# Reviewing an antibody against a Mucispirillum AraC family ligand-binding domain

The surface this antibody Fv covers on the AraC family ligand binding domain-containing protein from Mucispirillum combines methionine-rich strands, charged loops and a short helical patch. The heavy chain lies mainly over the strands and loops, and the light chain reaches the helical patch. Nothing here was tested at the bench: structures and effects on binding are all model predictions.

Target: MVLKFDLINPMEMDAPRDGKGKAFSFPYDILKGLDGKIKAFNHMRLEENSAIGYHQHIDDLEIYVITEGHGIYNDNGKEVEVTKNDVMLCNKGEHHGLASKNGKLDFIAVIIG

Starting Fv: VH: EVQLQESGPSLVKPSQTLSLTCSVTGDYVSSSDSSWIRKFPGNKLEYMGYIDFYGYKQYHPSLKSRISITRDTSKNQHYLQLSSVTTEDTATYYCANDDGAYWGEGTLVTVSA VL: DIVLTQSPATLSVTPGDSVSLSCRASQSVIYYLHWYQQKSHESPRLLIKYAFILASGIPSRFSGSGSGTDFTLSINSVETEDFGMYFCQQSRNPPSTFGGGTKLEIK

Predicted structure:
């Protein structure tokens, strides 16, 4: 099975997770619940000057994979610059956030738990 | 085990605001999609709207001026408010999580003078 | 809004019969079509998601097929516990909508 990006209805969001600016979610909805393990599998886009707010994962974990652009990742309170091909893990009980830097930021977000 | 339970009034007067609470155990509203559905007399189901784990909201267009779906992640609850009710709003109200994977027991709300 | 038309409105069967329930969409929903069962005095129960994926805990006698605008729920060898209402739902285009339902009753 091939899931075509162009068939995904985007979801426009203001200030996701009490962040700032504007974001788009492109969910691969059929993957939700895959093998009882995948809670979400989304392509994400942060517009310029936008952020997913700092938040905690309690009984799940989240992985980001940057596909295009530059960002500032908040890793449990420590800010780290990220760019294409960088992978971020927020493990169970940890906190994270992600902001775009100097333009749009595209990434894959996967929640497992 | 994931469990959902609706609570709120069973009788509401016309022009008042209907307020319902969905209490969730065995899962977290911060990591799930939360929705409200109602069933009218005559077995007609209506998807009223949802709030996703990013905080994105979507409402049925016919309800958009009167509906609010919110959540409190610290209490692990989500809420329905429907203002300016009429007898046409008499229905059984269900909360549901994760695209209908989990449903509450439903609560009958009668709108009557 | 996408209108979902379910047929037949009522289906009377003997336990052991195999049946098919139809759901037709007013425009393509691709595979964003889900099936629910609702027995008397119970909440809806998800049976099939995304046209053909069996939901967790659902017996294998239930199956779904179709894509685009024409969808079928099949029940192989109906059991007495299967009678009740069956609803289809689309989640392709907001607002999400339900069909009018098919009542499956024991003859």

Numbering runs sequentially along each chain. Each variant is compared with the parent sequence, the best design up to that point.

## 1. Light-chain Y50L

Light-chain Y50, in CDR-L2, rests against target D29 and I30 and hydrogen-bonds to the D29 backbone. Leucine is expected to hurt badly. No reliable pose emerges, but losing both the broad ring and its hydroxyl is a plausible cause.

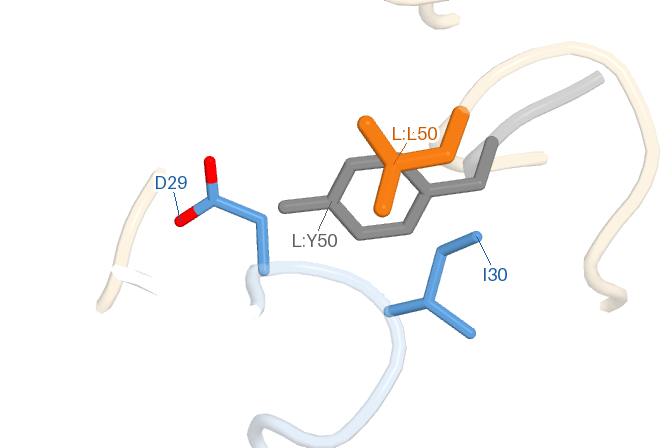
Light-chain Y50L beside target D29 and I30, with the old side chain gray, the new one orange and target residues blue. The close-ups each come from a single predicted structure, whose polar contacts are dashed; some don't hold up in repeat predictions, and the text doesn't count them.

## 2. Heavy-chain Y54S and light-chain Y31L

Heavy-chain Y54, in CDR-H2, contacts target M13, P16 and M44 and shares a backbone hydrogen bond with R17. Light-chain Y31, in CDR-L1, touches target I30. Together, these edits are expected to hurt severely. The binder cannot be placed with confidence; lost aromatic packing may be responsible, at either site or both.

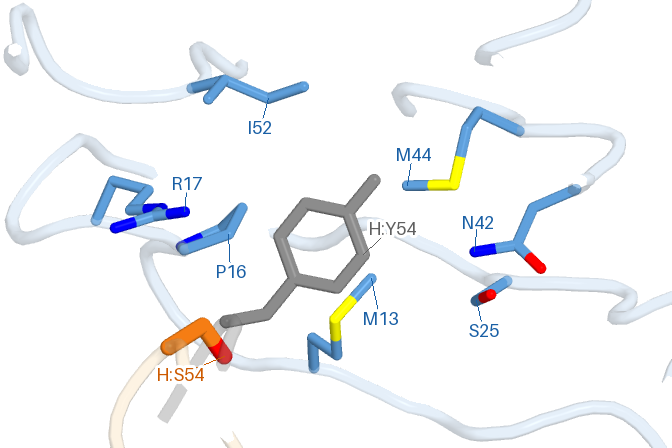
Heavy-chain Y54S among target M13, P16, R17 and M44.

## 3. Heavy-chain S31H

In CDR-H1, heavy-chain S31 hydrogen-bonds to target D60. Histidine is expected to hurt a great deal. With no dependable pose to inspect, one can only infer that the ring is too bulky to replace a small hydroxyl against this loop.

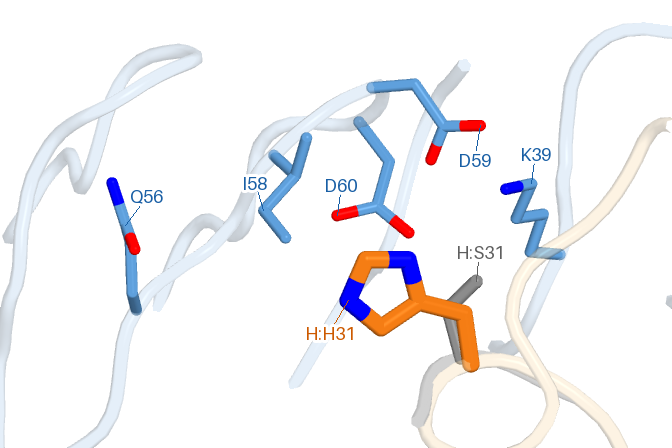
Heavy-chain S31H near target K39, I58, D59 and D60.

## 4. Heavy-chain Y56H

Heavy-chain Y56, in CDR-H2, lies along the target strand at M11, E12 and M13. Histidine is expected to make little difference. It touches both methionines and hydrogen-bonds to the E12 backbone, so a smaller polar ring seems an adequate substitute. The parent sequence keeps tyrosine.

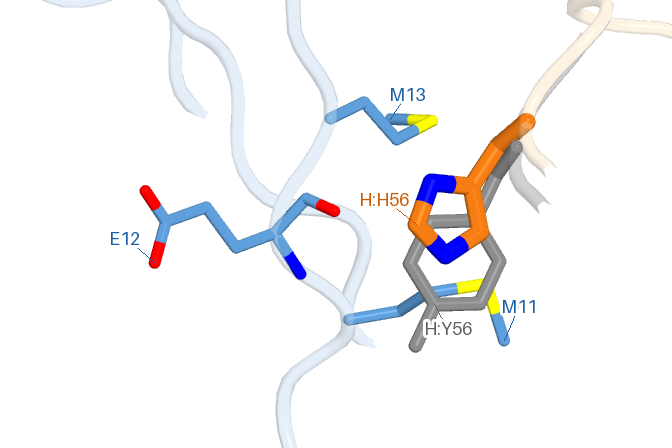
Heavy-chain Y56H along target M11, E12 and M13.

## 5. Heavy-chain F53L

Heavy-chain F53, also in CDR-H2, presses against target A40 and I111, while its backbone hydrogen-bonds to R17. This edit is expected to help, and it enters the parent sequence.

Leucine keeps the backbone bond but gives up the packing. Next door, heavy-chain Y54 gains contact with target R17 and a hydrogen bond to N42. The smaller side chain may let its neighbour settle more favorably.

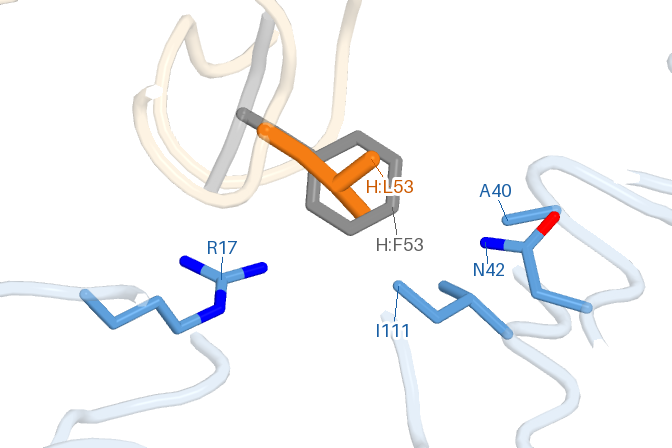
Heavy-chain F53L with target R17, A40, N42 and I111.

## 6. Heavy-chain Y56F

This edit removes the hydroxyl from heavy-chain Y56, which covers target M11, E12 and M13. It is expected to hurt. Phenylalanine touches the same residues, but heavy-chain Y54 loses its bond to target N42, while heavy-chain S31 gains one to target K39. Since histidine was tolerated, the position may prefer a ring with a polar group.

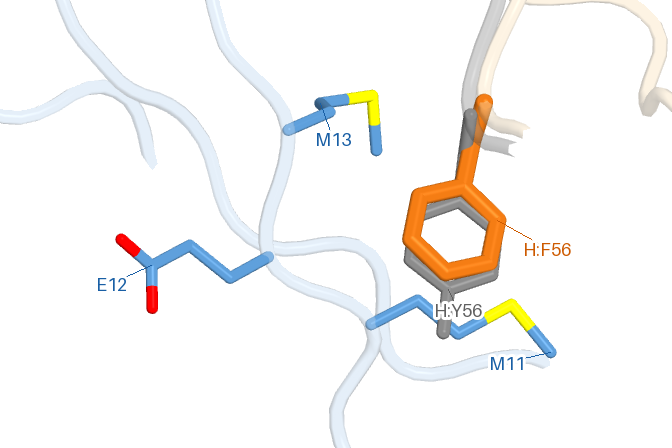
Heavy-chain Y56F against target M11, E12 and M13.

## 7. Heavy-chain Y54K and light-chain R92L

Heavy-chain Y54 now contacts target M13, R17 and M44, with hydrogen bonds to N42 and the R17 backbone. Light-chain R92, in CDR-L3, bonds to the target L7 backbone and, through its own backbone, to N9. The pair is expected to hurt heavily, and no trustworthy pose results. Lysine may suit the methionines poorly, and leucine has no side-chain hydrogen-bond donor, but their effects cannot be separated.

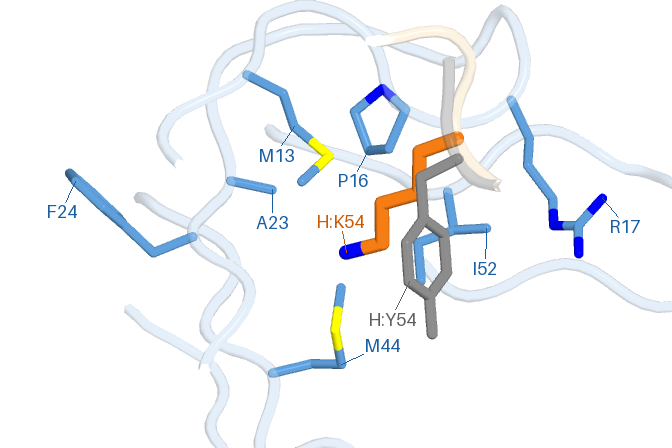
Heavy-chain Y54K, laid onto the earlier design's pose, near target M13, P16, R17 and M44.

## 8. Heavy-chain L53F and light-chain F52H

Heavy-chain L53 bonds to target R17 through its backbone, and light-chain F52, in CDR-L2, rests on target M1. This combination is expected to hurt.

The restored phenylalanine regains target A40 and I111 but loses the R17 bond, and heavy-chain Y54 loses its R17 packing and N42 bond. Histidine only grazes M1. The result fits variant 5, although the light-chain edit may contribute.

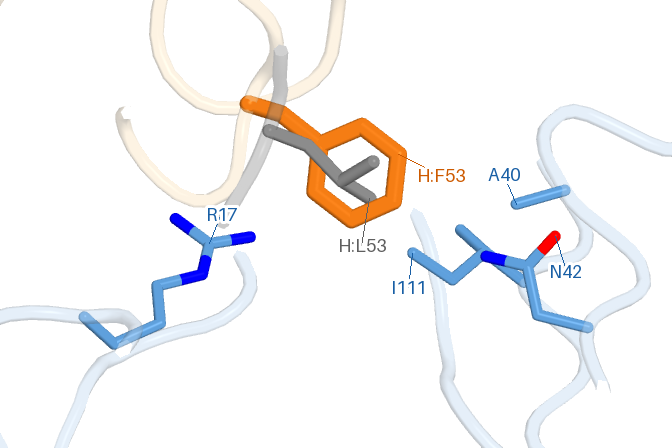
Heavy-chain L53F with target R17, A40, N42 and I111.

## 9. Heavy-chain Y56I

Isoleucine replaces the heavy-chain tyrosine spanning target M11 to M13, and is expected to hurt. It reaches only M13, and heavy-chain Y54 loses its packing against target R17. Contacts gained elsewhere with target M11, K39 and I111 apparently fail to compensate. A branched, nonpolar side chain probably covers this strand less well than a flat, polar ring.

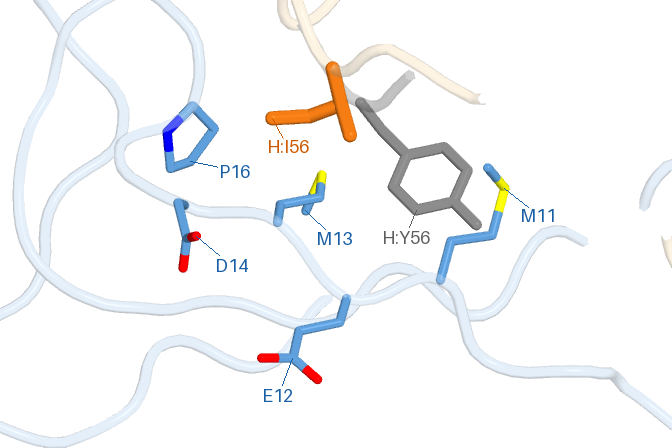
Heavy-chain Y56I beside the target stretch from M11 to D14 and P16.

## 10. Heavy-chain S30K and Y56H

Heavy-chain S30, in CDR-H1, makes a backbone hydrogen bond to target R17, and heavy-chain Y56 lies over target M11 to M13. Changing both is expected to hurt.

Lysine keeps the R17 bond, touches target Q56 and bonds to its backbone. Histidine bonds to the target E12 backbone and touches M13, but no longer M11. Y56H alone was neutral in an earlier parent sequence, which casts suspicion on lysine without isolating it.

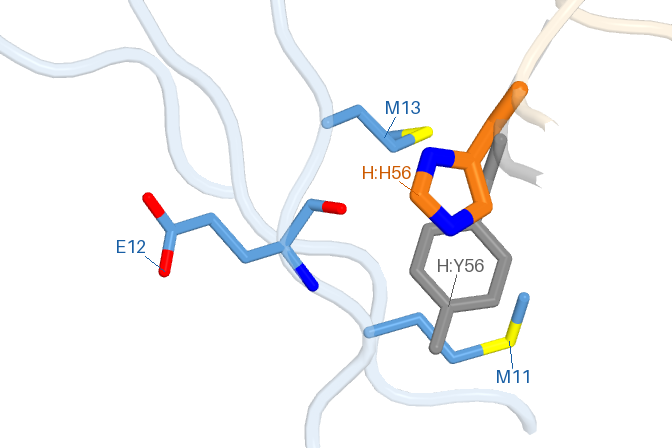
Heavy-chain Y56H next to target M11, E12 and M13.

## 11. Heavy-chain Y50F

Heavy-chain Y50, in CDR-H2, only brushes target M11. Removing its hydroxyl is expected to help, and the edit is carried forward. Phenylalanine makes similarly faint contact, so the contacts do not explain the gain. A nonpolar ring may simply sit more comfortably beside methionine.

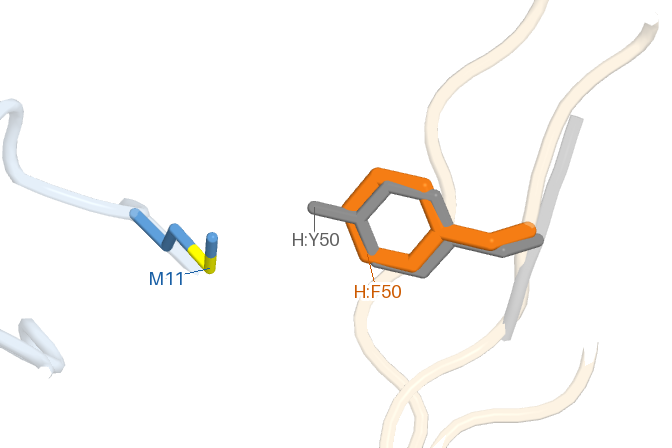
Heavy-chain Y50F near target M11.

## 12. Heavy-chain Y56D and light-chain I30L

Heavy-chain Y56 covers target M11 to M13, while light-chain I30, in CDR-L1, contacts target L7. These edits are expected to hurt substantially. Aspartate retains only M13, and leucine makes no lasting target contact. Both sites lose packing, so this variant alone cannot apportion the damage.

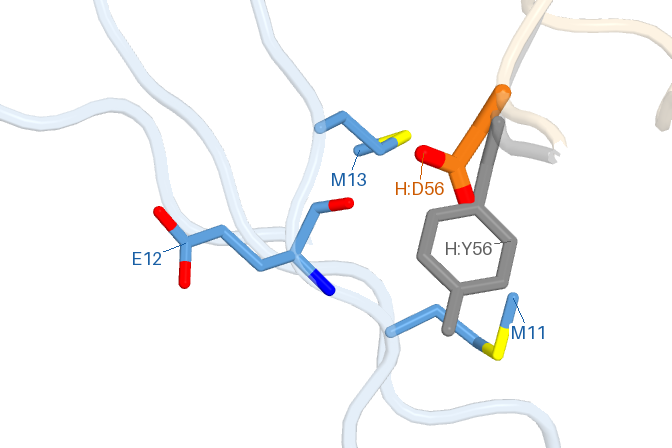
Heavy-chain Y56D over target M11, E12 and M13.

## 13. Heavy-chain Y56D

Here aspartate alone replaces the heavy-chain tyrosine over target M11 to M13. It is expected to hurt sharply, enough to account for variant 12. It touches M13 and bonds to the target D14 backbone, but loses M11 and E12. The likely costs are reduced coverage and a negative charge near acidic E12 and D14.

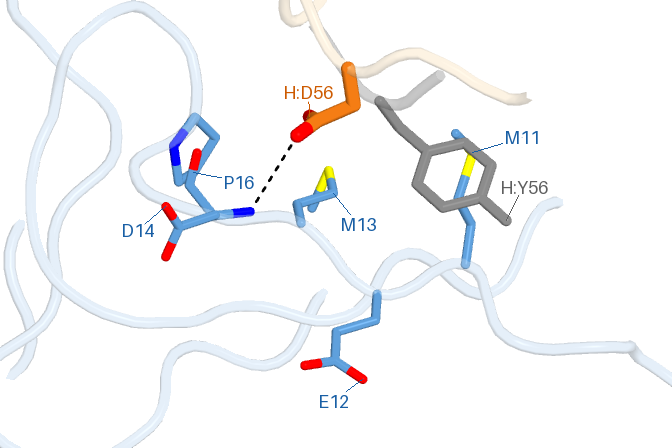
Heavy-chain Y56D near target M11, E12, M13 and D14.

## 14. Light-chain I30L

Light-chain I30, which rests against target L7, is now edited by itself. Leucine is expected to leave binding essentially unchanged, and the parent sequence stands. The L7 contact disappears, suggesting that it contributes little.

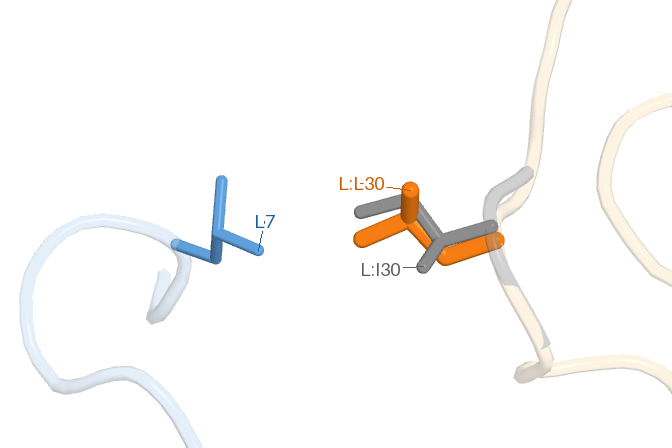
Light-chain I30L beside target L7.

## 15. Heavy-chain D52N

Heavy-chain D52, in CDR-H2, sits at the edge of contact with target M11. Asparagine is expected neither to help nor to hurt, and is not adopted. It remains peripheral, though heavy-chain F50 gains packing on target M11. The charge here seems unimportant.

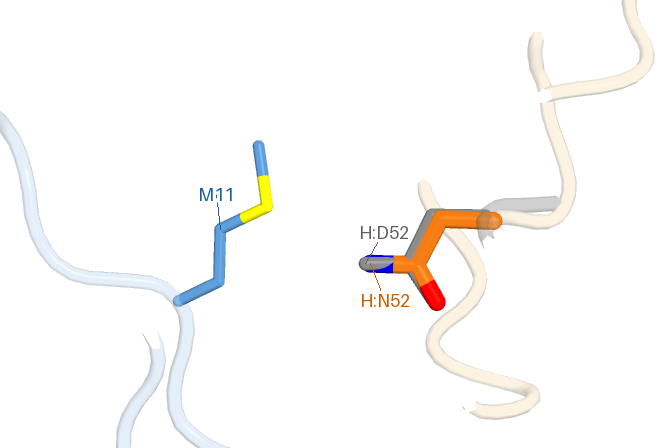
Heavy-chain D52N near target M11.

## 16. Heavy-chain V29I and D99G

Heavy-chain V29, in CDR-H1, has no consistent target contact. Heavy-chain D99, in CDR-H3, forms a salt bridge with target K32 but also lies near the like-charged target D29. The two edits together are expected to help, and both join the parent sequence.

Neither new residue holds a target contact. Heavy-chain S31 gains packing on target I111 and heavy-chain Y54 on target S25, although heavy-chain D27 approaches acidic target D59. Relieved repulsion or reshaped loops could explain the gain; neither edit can be credited alone.

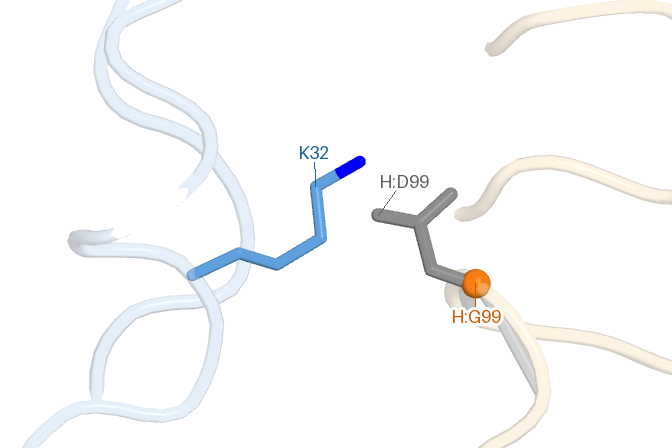
Heavy-chain D99G beside target K32.

## 17. Light-chain Y50E

Light-chain Y50 lies against target D29 and I30 and bonds to the D29 backbone. Glutamate is expected to hurt greatly. It loses those contacts and merely skims target K32 and G33. Heavy-chain contacts shift too, including loss of the salt bridge from D27 to target K39. As with leucine, the missing ring and hydroxyl probably matter, and repulsion from target D29 may add to the cost.

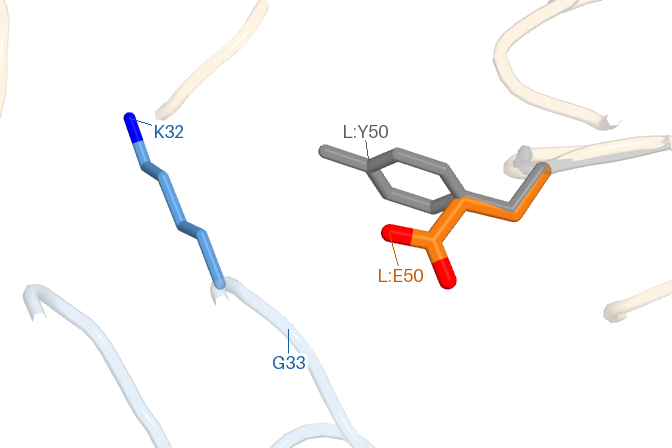
Light-chain Y50E near target K32 and G33, with the old binder laid onto the new pose.

## The resulting design

The best design is variant 16, carrying heavy-chain V29I, Y50F, F53L and D99G with the original light chain. It is predicted to bind far better than the starting Fv, with a confidently modelled interface.

Final Fv: VH: EVQLQESGPSLVKPSQTLSLTCSVTGDYISSSDSSWIRKFPGNKLEYMGFIDLYGYKQYHPSLKSRISITRDTSKNQHYLQLSSVTTEDTATYYCANDGGAYWGEGTLVTVSA VL: DIVLTQSPATLSVTPGDSVSLSCRASQSVIYYLHWYQQKSHESPRLLIKYAFILASGIPSRFSGSGSGTDFTLSINSVETEDFGMYFCQQSRNPPSTFGGGTKLEIK

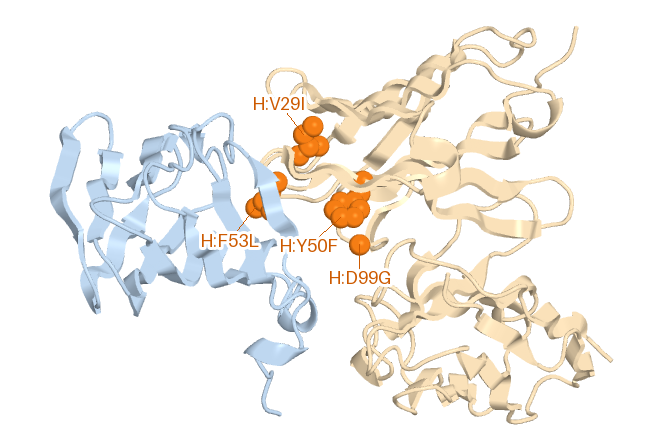
The final complex, with the target pale blue, the binder pale orange and side chains that differ from the start as orange spheres.

## What this target wants

The predictions favor aromatic coverage combined with hydrogen bonding. Light-chain position 50 prefers tyrosine against target D29 and I30. Heavy-chain position 56 prefers a polar ring, tyrosine or histidine alone, over target M11 to M13. Heavy-chain Y54, touching target M13, R17, S25, N42 and M44, looks central, though it was only replaced alongside other edits. The same caution applies to light-chain Y31, F52 and R92.

Around these contacts, the models favor small serine at heavy-chain 31, leucine over phenylalanine at heavy-chain 53, phenylalanine over tyrosine at heavy-chain 50, and heavy-chain I29 paired with G99. Heavy-chain 52 and light-chain 30 tolerate the conservative edits tried.

The predictions argue against acidic or aliphatic replacements at light-chain 50 and heavy-chain 56, phenylalanine at heavy-chain 56, and histidine at heavy-chain 31. Individual contacts are an incomplete guide: the favored design gives up one residue's hydrophobic packing and a salt bridge while its neighbouring contacts rearrange.